Editing a minibinder against a response regulatory domain

The target was a response regulatory domain-containing protein from unclassified Candidatus Omnitrophota.

Target sequence: MNTEHVVHHRKKRILAVDDDGLVRRSLEILLREAGYDPTVASNGQEALGFLVQRHFDLLITDIRMPGMDGLQVIQAVRQYCHEMKKQPIPEIVLTAYNDEQVRQSAIRLGVREFLLKPFKVDEFLKVLDRNLSR

Starting binder sequence: MTFDEAREKARAIYREVLEDTTDAAEARYSYASRVKDDNPGLFELYRSNPEAQELAEAFMDLIEERFR

All structures and effects described here are predictions from a structural model, plausible but never checked by experiment.

The first step changed the binder's Ala32, which rested against the target's Leu22 and Val23, to Gly. The predicted effect on affinity was strongly detrimental, and the starting design remained the reference, the best so far. No reliable binding pose emerged. Glycine removes the methyl group and destabilizes helices, and either could have mattered.

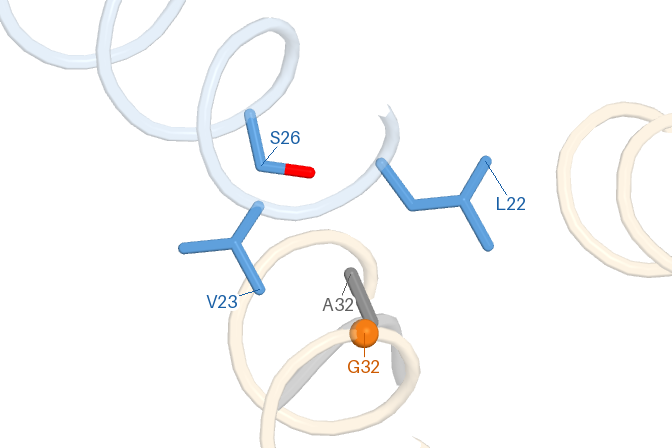
Ala32 to Gly, with the old side chain in gray, the new residue in orange and the target's Leu22, Val23 and Ser26 in blue. In every panel, a dashed line is a polar contact in that particular model; the description keeps to bonds found in a majority of the models.

Step 2 took the binder's Arg47, which grazed the target's Asp19, to Lys. The variant was predicted to bind about as favorably as the reference, which stayed. Lysine made no lasting contact, suggesting that the original touch was worth little.

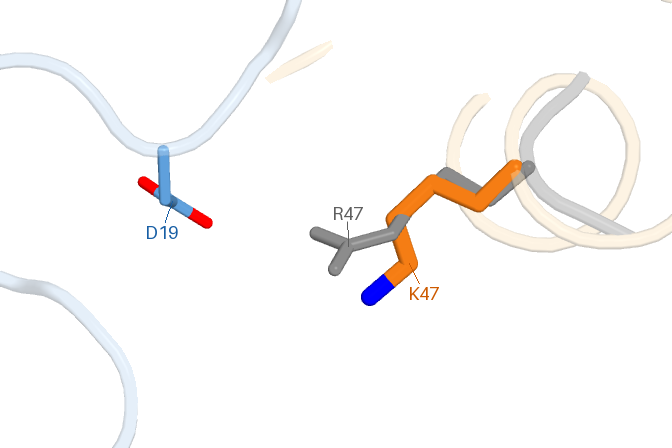
Arg47 to Lys, beside the target's Asp19.

Step 3 paired Lys36 to Trp with Arg47 to Tyr. Lys36 had formed salt bridges with the target's Asp18, Asp19 and Asp62 and lain against its Asp20 and Val23. For predicted binding, the pair was very harmful and was dropped. The model could not place the binder confidently. I suspect the loss of a positive charge among those aspartates, though the edits were not separated.

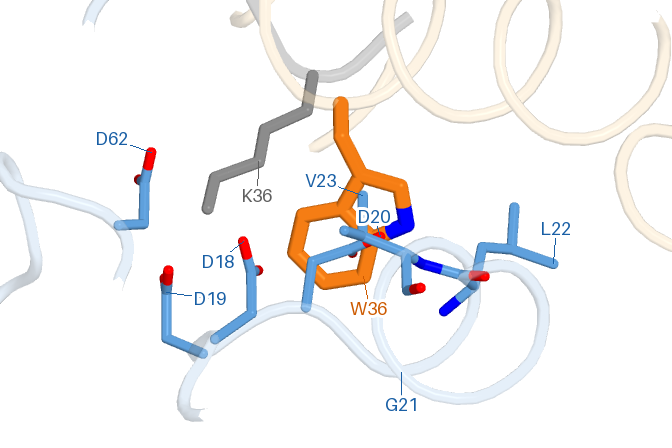
Lys36 to Trp, laid onto the earlier design's pose, near the target's Asp18, Asp19 and Asp62.

Step 4 combined Glu26 to His, Arg28 to Ala and Ser33 to Ala. On the target, Glu26 had met Lys120 and Val121, Arg28 had touched Ile29 and paired with Glu33, and Ser33 had brushed Val23 and Lys117. The expected effect on affinity was detrimental, so none was kept. With the pose uncertain, no single edit could be blamed.

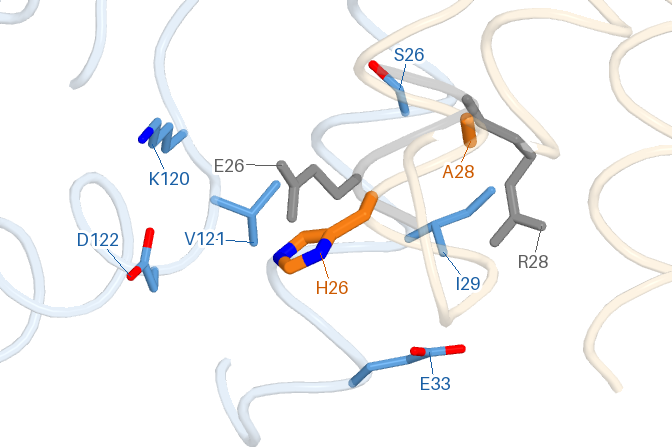
Glu26 to His and Arg28 to Ala, with the target's Ile29, Glu33, Lys120 and Val121.

Step 5 returned to the binder's Ala32, over the target's Leu22 and Val23, and made it Met. The modelled variant bound far less favorably than the reference and had no dependable pose. Methionine was probably too long for a spot where the helix sat so close to the target.

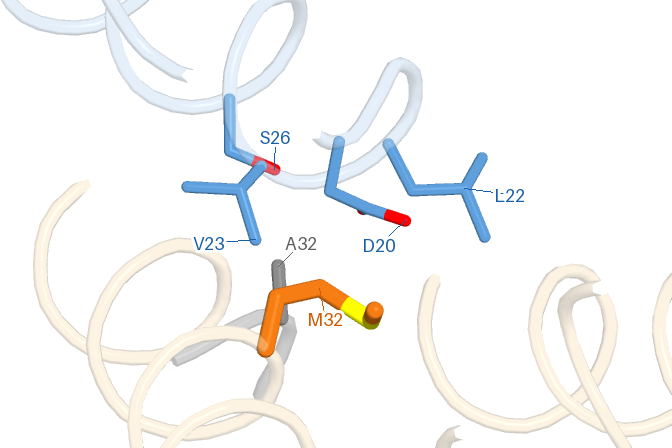
Ala32 to Met, facing the target's Leu22 and Val23.

Step 6 was Tyr29 to Leu, replacing a binder ring that lay against the target's Ser26, Leu27 and Phe119. The model judged this harmful to binding and found no convincing arrangement. Leucine is hydrophobic too, but presumably lacked the reach, flat face or hydroxyl that served here.

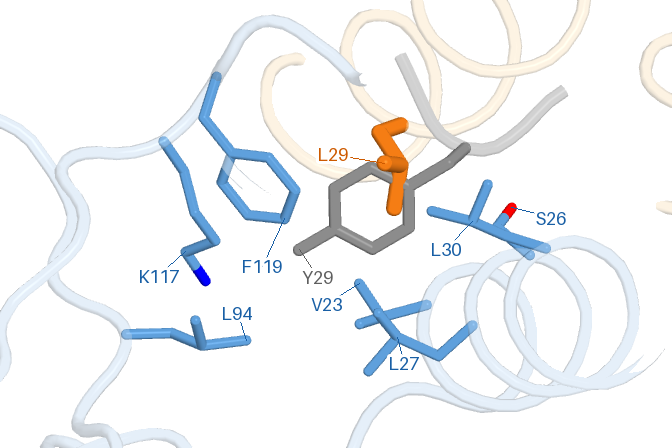
Tyr29 to Leu, among the target's Ser26, Leu27 and Phe119.

Step 7 made the single edit Lys36 to Tyr, at the binder residue bridging the target's Asp18, Asp19 and Asp62. The predicted effect on affinity was severely detrimental, and the pose was unresolved. As with tryptophan, a bulky neutral ring seemed a poor substitute for a slender cation in an acidic cluster.

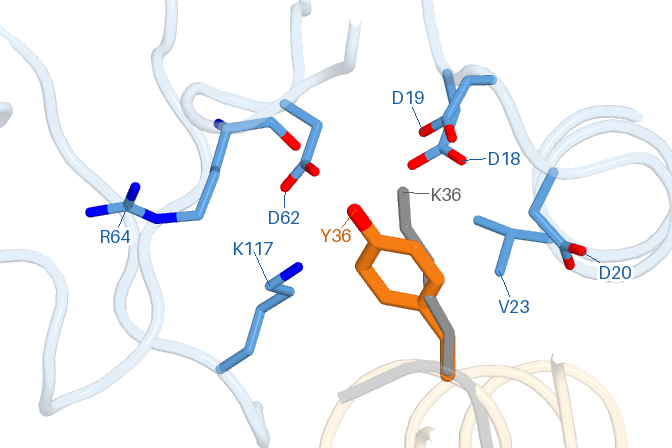
Lys36 to Tyr, laid onto the earlier design's pose, by the target's Asp18, Asp19 and Asp62.

Step 8 brought Ser30 to Arg, Glu57 to Tyr and Met60 to Tyr. Ser30 had no stable partner, Glu57 formed a salt bridge with the target's Arg25, and Met60 leaned on its Leu22. This variant was predicted to bind more favorably and became the reference. Arg30 lay against the target's Pro118 and hydrogen bonded to its backbone. Both tyrosines covered Leu22, and Tyr60 also met Arg25 and hydrogen bonded to Ser26. The binder's Tyr29 gained contact with the target's Leu30 and Pro118, while its Tyr46 left Leu22. The broader coverage probably outweighed the lost salt bridge, though the credit belonged to the set.

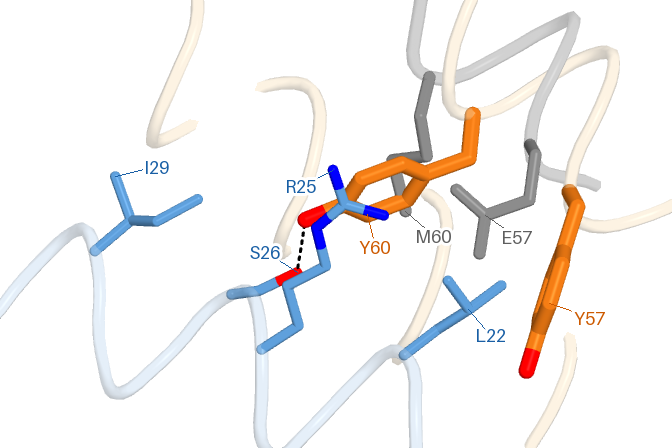
Met60 to Tyr and Glu57 to Tyr, with the target's Leu22, Arg25 and Ser26.

Step 9 joined Asp37 to Gln with Tyr57 to Trp. Asp37 had paired with the target's Lys117, close to the like charge of its Asp62, and Tyr57 had covered Leu22. For predicted binding, the combination was very harmful and was discarded. No trustworthy pose remained to show whether the lost charge or the larger ring was responsible.

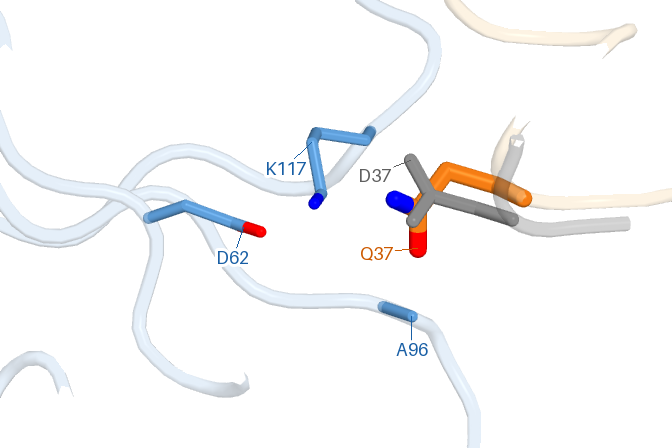
Asp37 to Gln, near the target's Asp62 and Lys117.

Step 10 changed the binder's Ala56, in faint contact with the target's Leu22, to Met. The computed effect on affinity was beneficial, and the edit was carried forward. Methionine touched Leu22 just as lightly, so the contacts did not explain the gain.

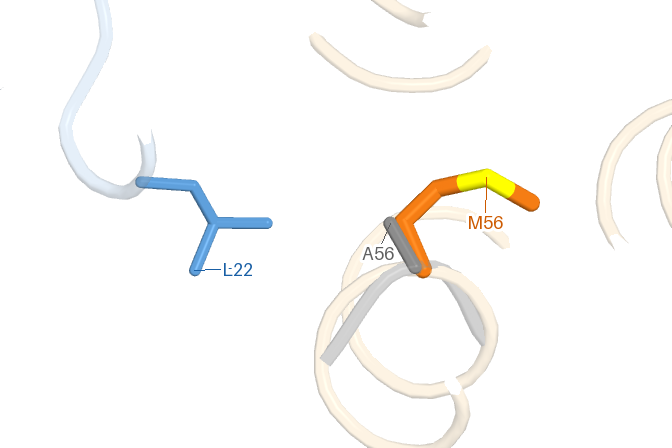
Ala56 to Met, next to the target's Leu22.

Step 11 tried Ala32 to Gly on this reference, where the alanine still sat on the target's Leu22 and Val23. The variant was expected to bind far less favorably, again without a credible pose. The edits accumulated elsewhere apparently could not make up for the alanine.

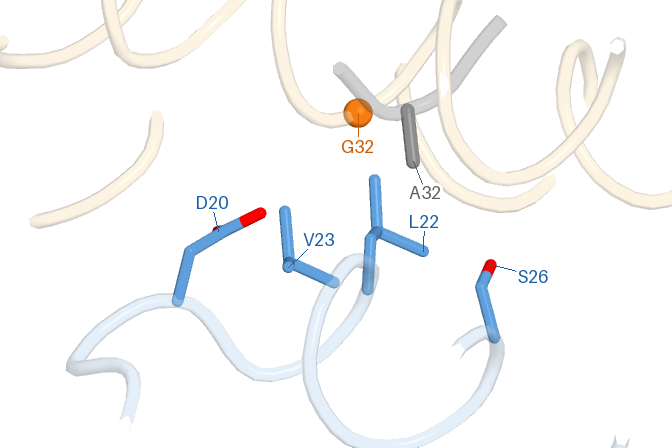
Ala32 to Gly, opposite the target's Leu22 and Val23.

Step 12 combined Arg28 to Leu, Ala32 to Ile and Asp38 to Ala. Arg28 had skimmed the target's Ser26 and Ile29, Ala32 had met Leu22 and Val23, and Asp38 had grazed Pro118. These edits were predicted to be very harmful to binding, and left the docking uncertain. Crowding by the branched isoleucine would fit the methionine result, but it was not isolated.

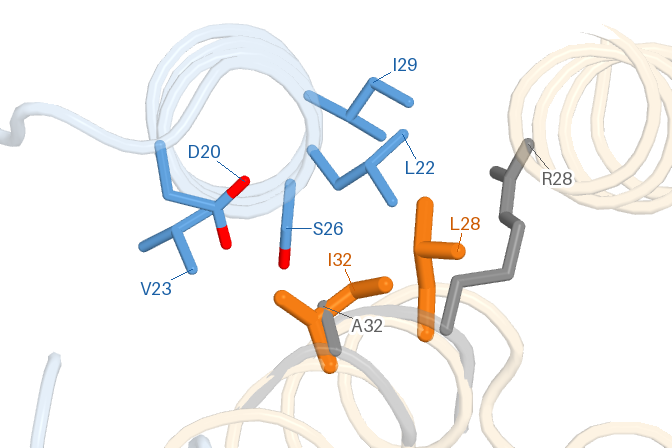
Ala32 to Ile and Arg28 to Leu, with the target's Leu22, Val23, Ser26 and Ile29.

Step 13 took the binder's Ser33, now against the target's Pro118, to Lys. The expected effect on affinity was strongly detrimental, with no reliable pose. A positive charge so near the target's Lys117 was probably repelled.

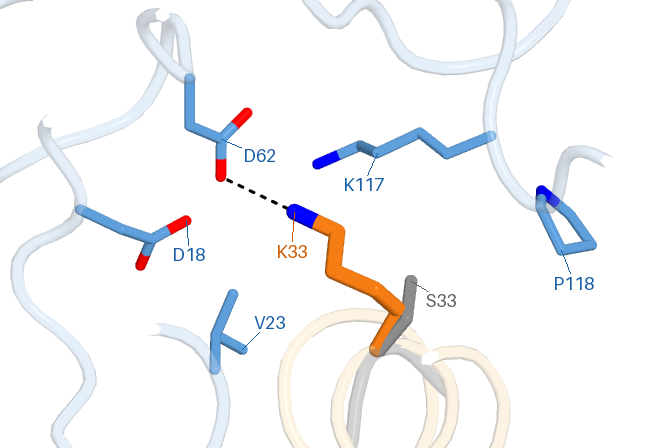
Ser33 to Lys, near the target's Lys117 and Pro118.

Step 14 paired Glu26 to Gln with Ser33 to Thr. Glu26 had lain against the target's Lys120 and Val121, hydrogen bonding to the latter's backbone, while Ser33 touched Pro118. The modelled variant bound less favorably and was set aside. Gln26 kept those contacts and added a bond to the backbone of Phe119, but Thr33 only brushed Val23 and Pro118, and the binder's Tyr29 lost the target's Ser26 and Leu30. Looser packing, or the missing negative charge near Lys120, may have been the cost.

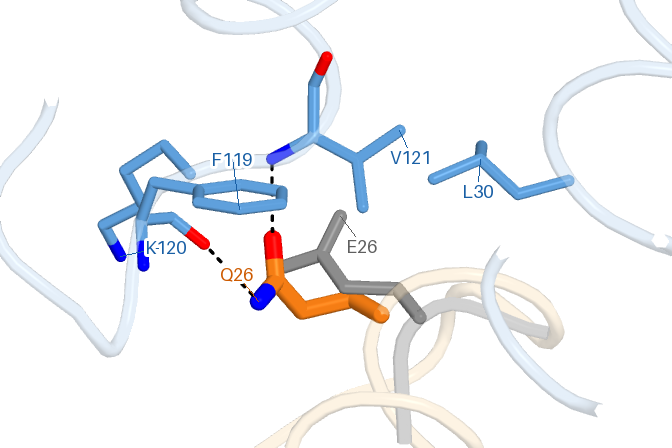
Glu26 to Gln, beside the target's Phe119, Lys120 and Val121.

Step 15 was Tyr29 to Phe. The binder's tyrosine by now touched the target's Ser26, Leu27, Leu30, Pro118 and Phe119. For predicted binding, removing its hydroxyl was very harmful, and the reference stood. Phenylalanine lost Leu30 and Pro118, and the binder's Glu26 and Arg30 lost their hydrogen bonds to the target's backbone from Pro118 to Val121. The hydroxyl seemed to help seat this whole stretch, which would also fit the leucine result.

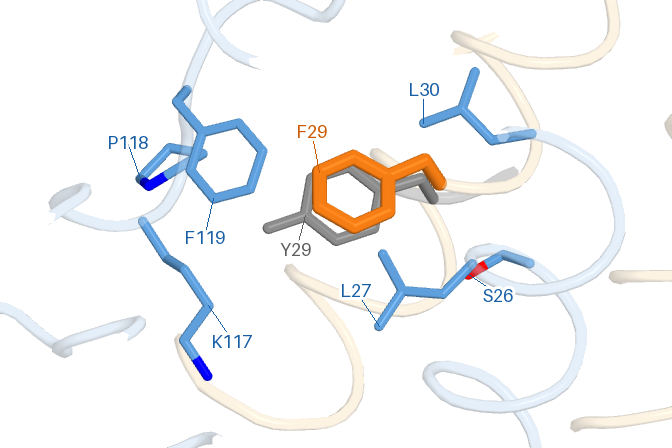
Tyr29 to Phe, with the target's Ser26, Leu30, Pro118 and Phe119.

Step 16 changed the binder's Arg28, lightly touching the target's Ser26 and Ile29, to Gln. The predicted effect on affinity was beneficial, giving a new reference. Glutamine made the same faint contacts, while neighboring Tyr29 gained a backbone hydrogen bond to Ser26. The helix may have settled a little better, but the contacts offered only that hint.

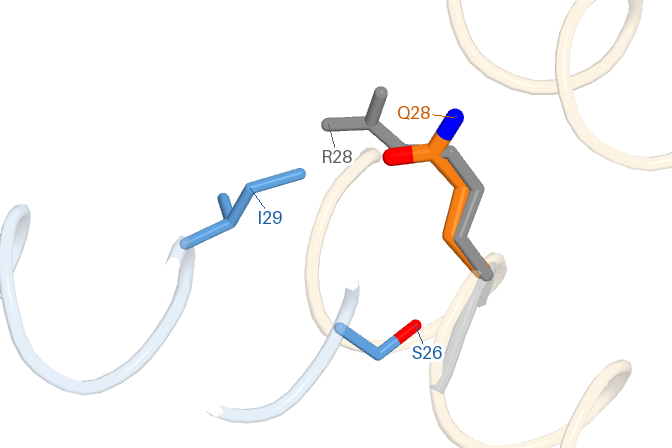
Arg28 to Gln, near the target's Ser26 and Ile29.

Step 17 combined Arg11 to Leu with Ser33 to Glu. Arg11 had no lasting target contact, and Ser33 rested on the target's Pro118. The variant was predicted to bind more favorably than the reference, and both edits were kept. Leu11 stayed off the interface. Glu33 retained Pro118 and formed a salt bridge with Lys117, despite approaching the target's negative Asp18, while the binder's Lys36 and Phe43 lost contact with Val23 and Asp20, respectively. The salt bridge was a plausible source of the gain, although Leu11 could have contributed.

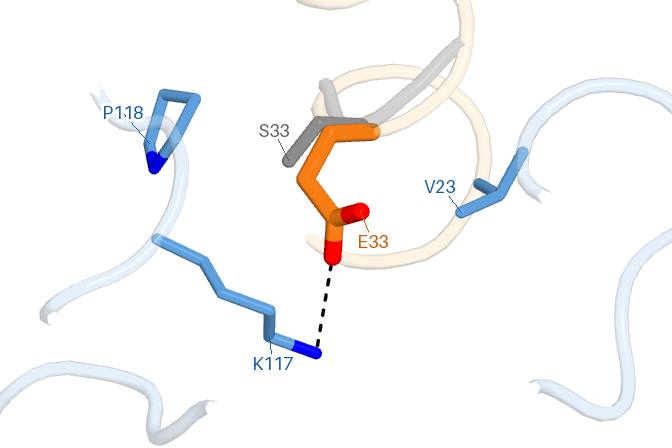
Ser33 to Glu, with the target's Lys117 and Pro118.

Step 18 took the binder's Glu33, paired with the target's Lys117 and lying against Pro118, to Val. The model found this harmful to binding, so glutamate stayed. Valine kept Pro118 but not Lys117, and the binder's Tyr29 and Arg30 lost their hydrogen bonds to that loop's backbone. Together with the lysine result, this suggested that a negative charge here helped hold the loop.

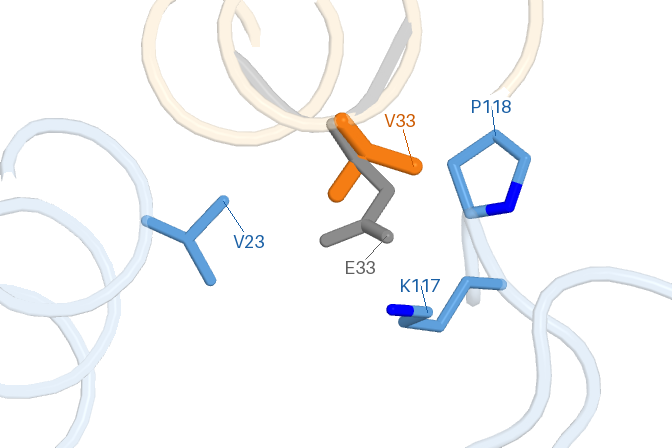
Glu33 to Val, with the target's Val23, Lys117 and Pro118.

The best design overall came from step 17, with a confidently modelled interface and far better predicted binding than the start. It carried Arg11 to Leu, Arg28 to Gln, Ser30 to Arg, Ser33 to Glu, Ala56 to Met, Glu57 to Tyr and Met60 to Tyr.

Final binder sequence: MTFDEAREKALAIYREVLEDTTDAAEAQYRYAERVKDDNPGLFELYRSNPEAQELMYAFYDLIEERFR

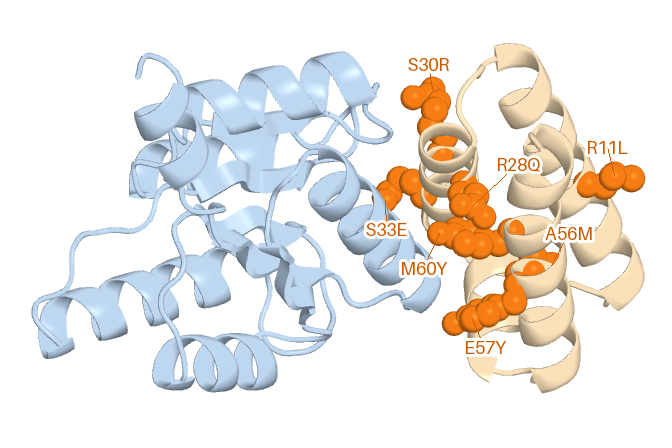
The whole final complex, with the target pale blue, the binder pale orange and side chains that differ from the start as orange spheres.

For this target, the predictions favored an interface built on the binder's second helix. It needed alanine at 32 against the target's Leu22 and Val23, lysine at 36 for the aspartate cluster, and tyrosine at 29 between Ser26 and Phe119. Glutamate suited position 33, sharing the target's Lys117 with the binder's Asp37, and glutamine was preferred to arginine at 28. Arginine at 30 against the Pro118 loop and tyrosines at 57 and 60 over Leu22 and Arg25 were favored as a group, with methionine nearby at 56. The predictions argued against glycine or bulk at 32, aromatic rings at 36, a positive charge at 33, and even the modest swap to phenylalanine at 29.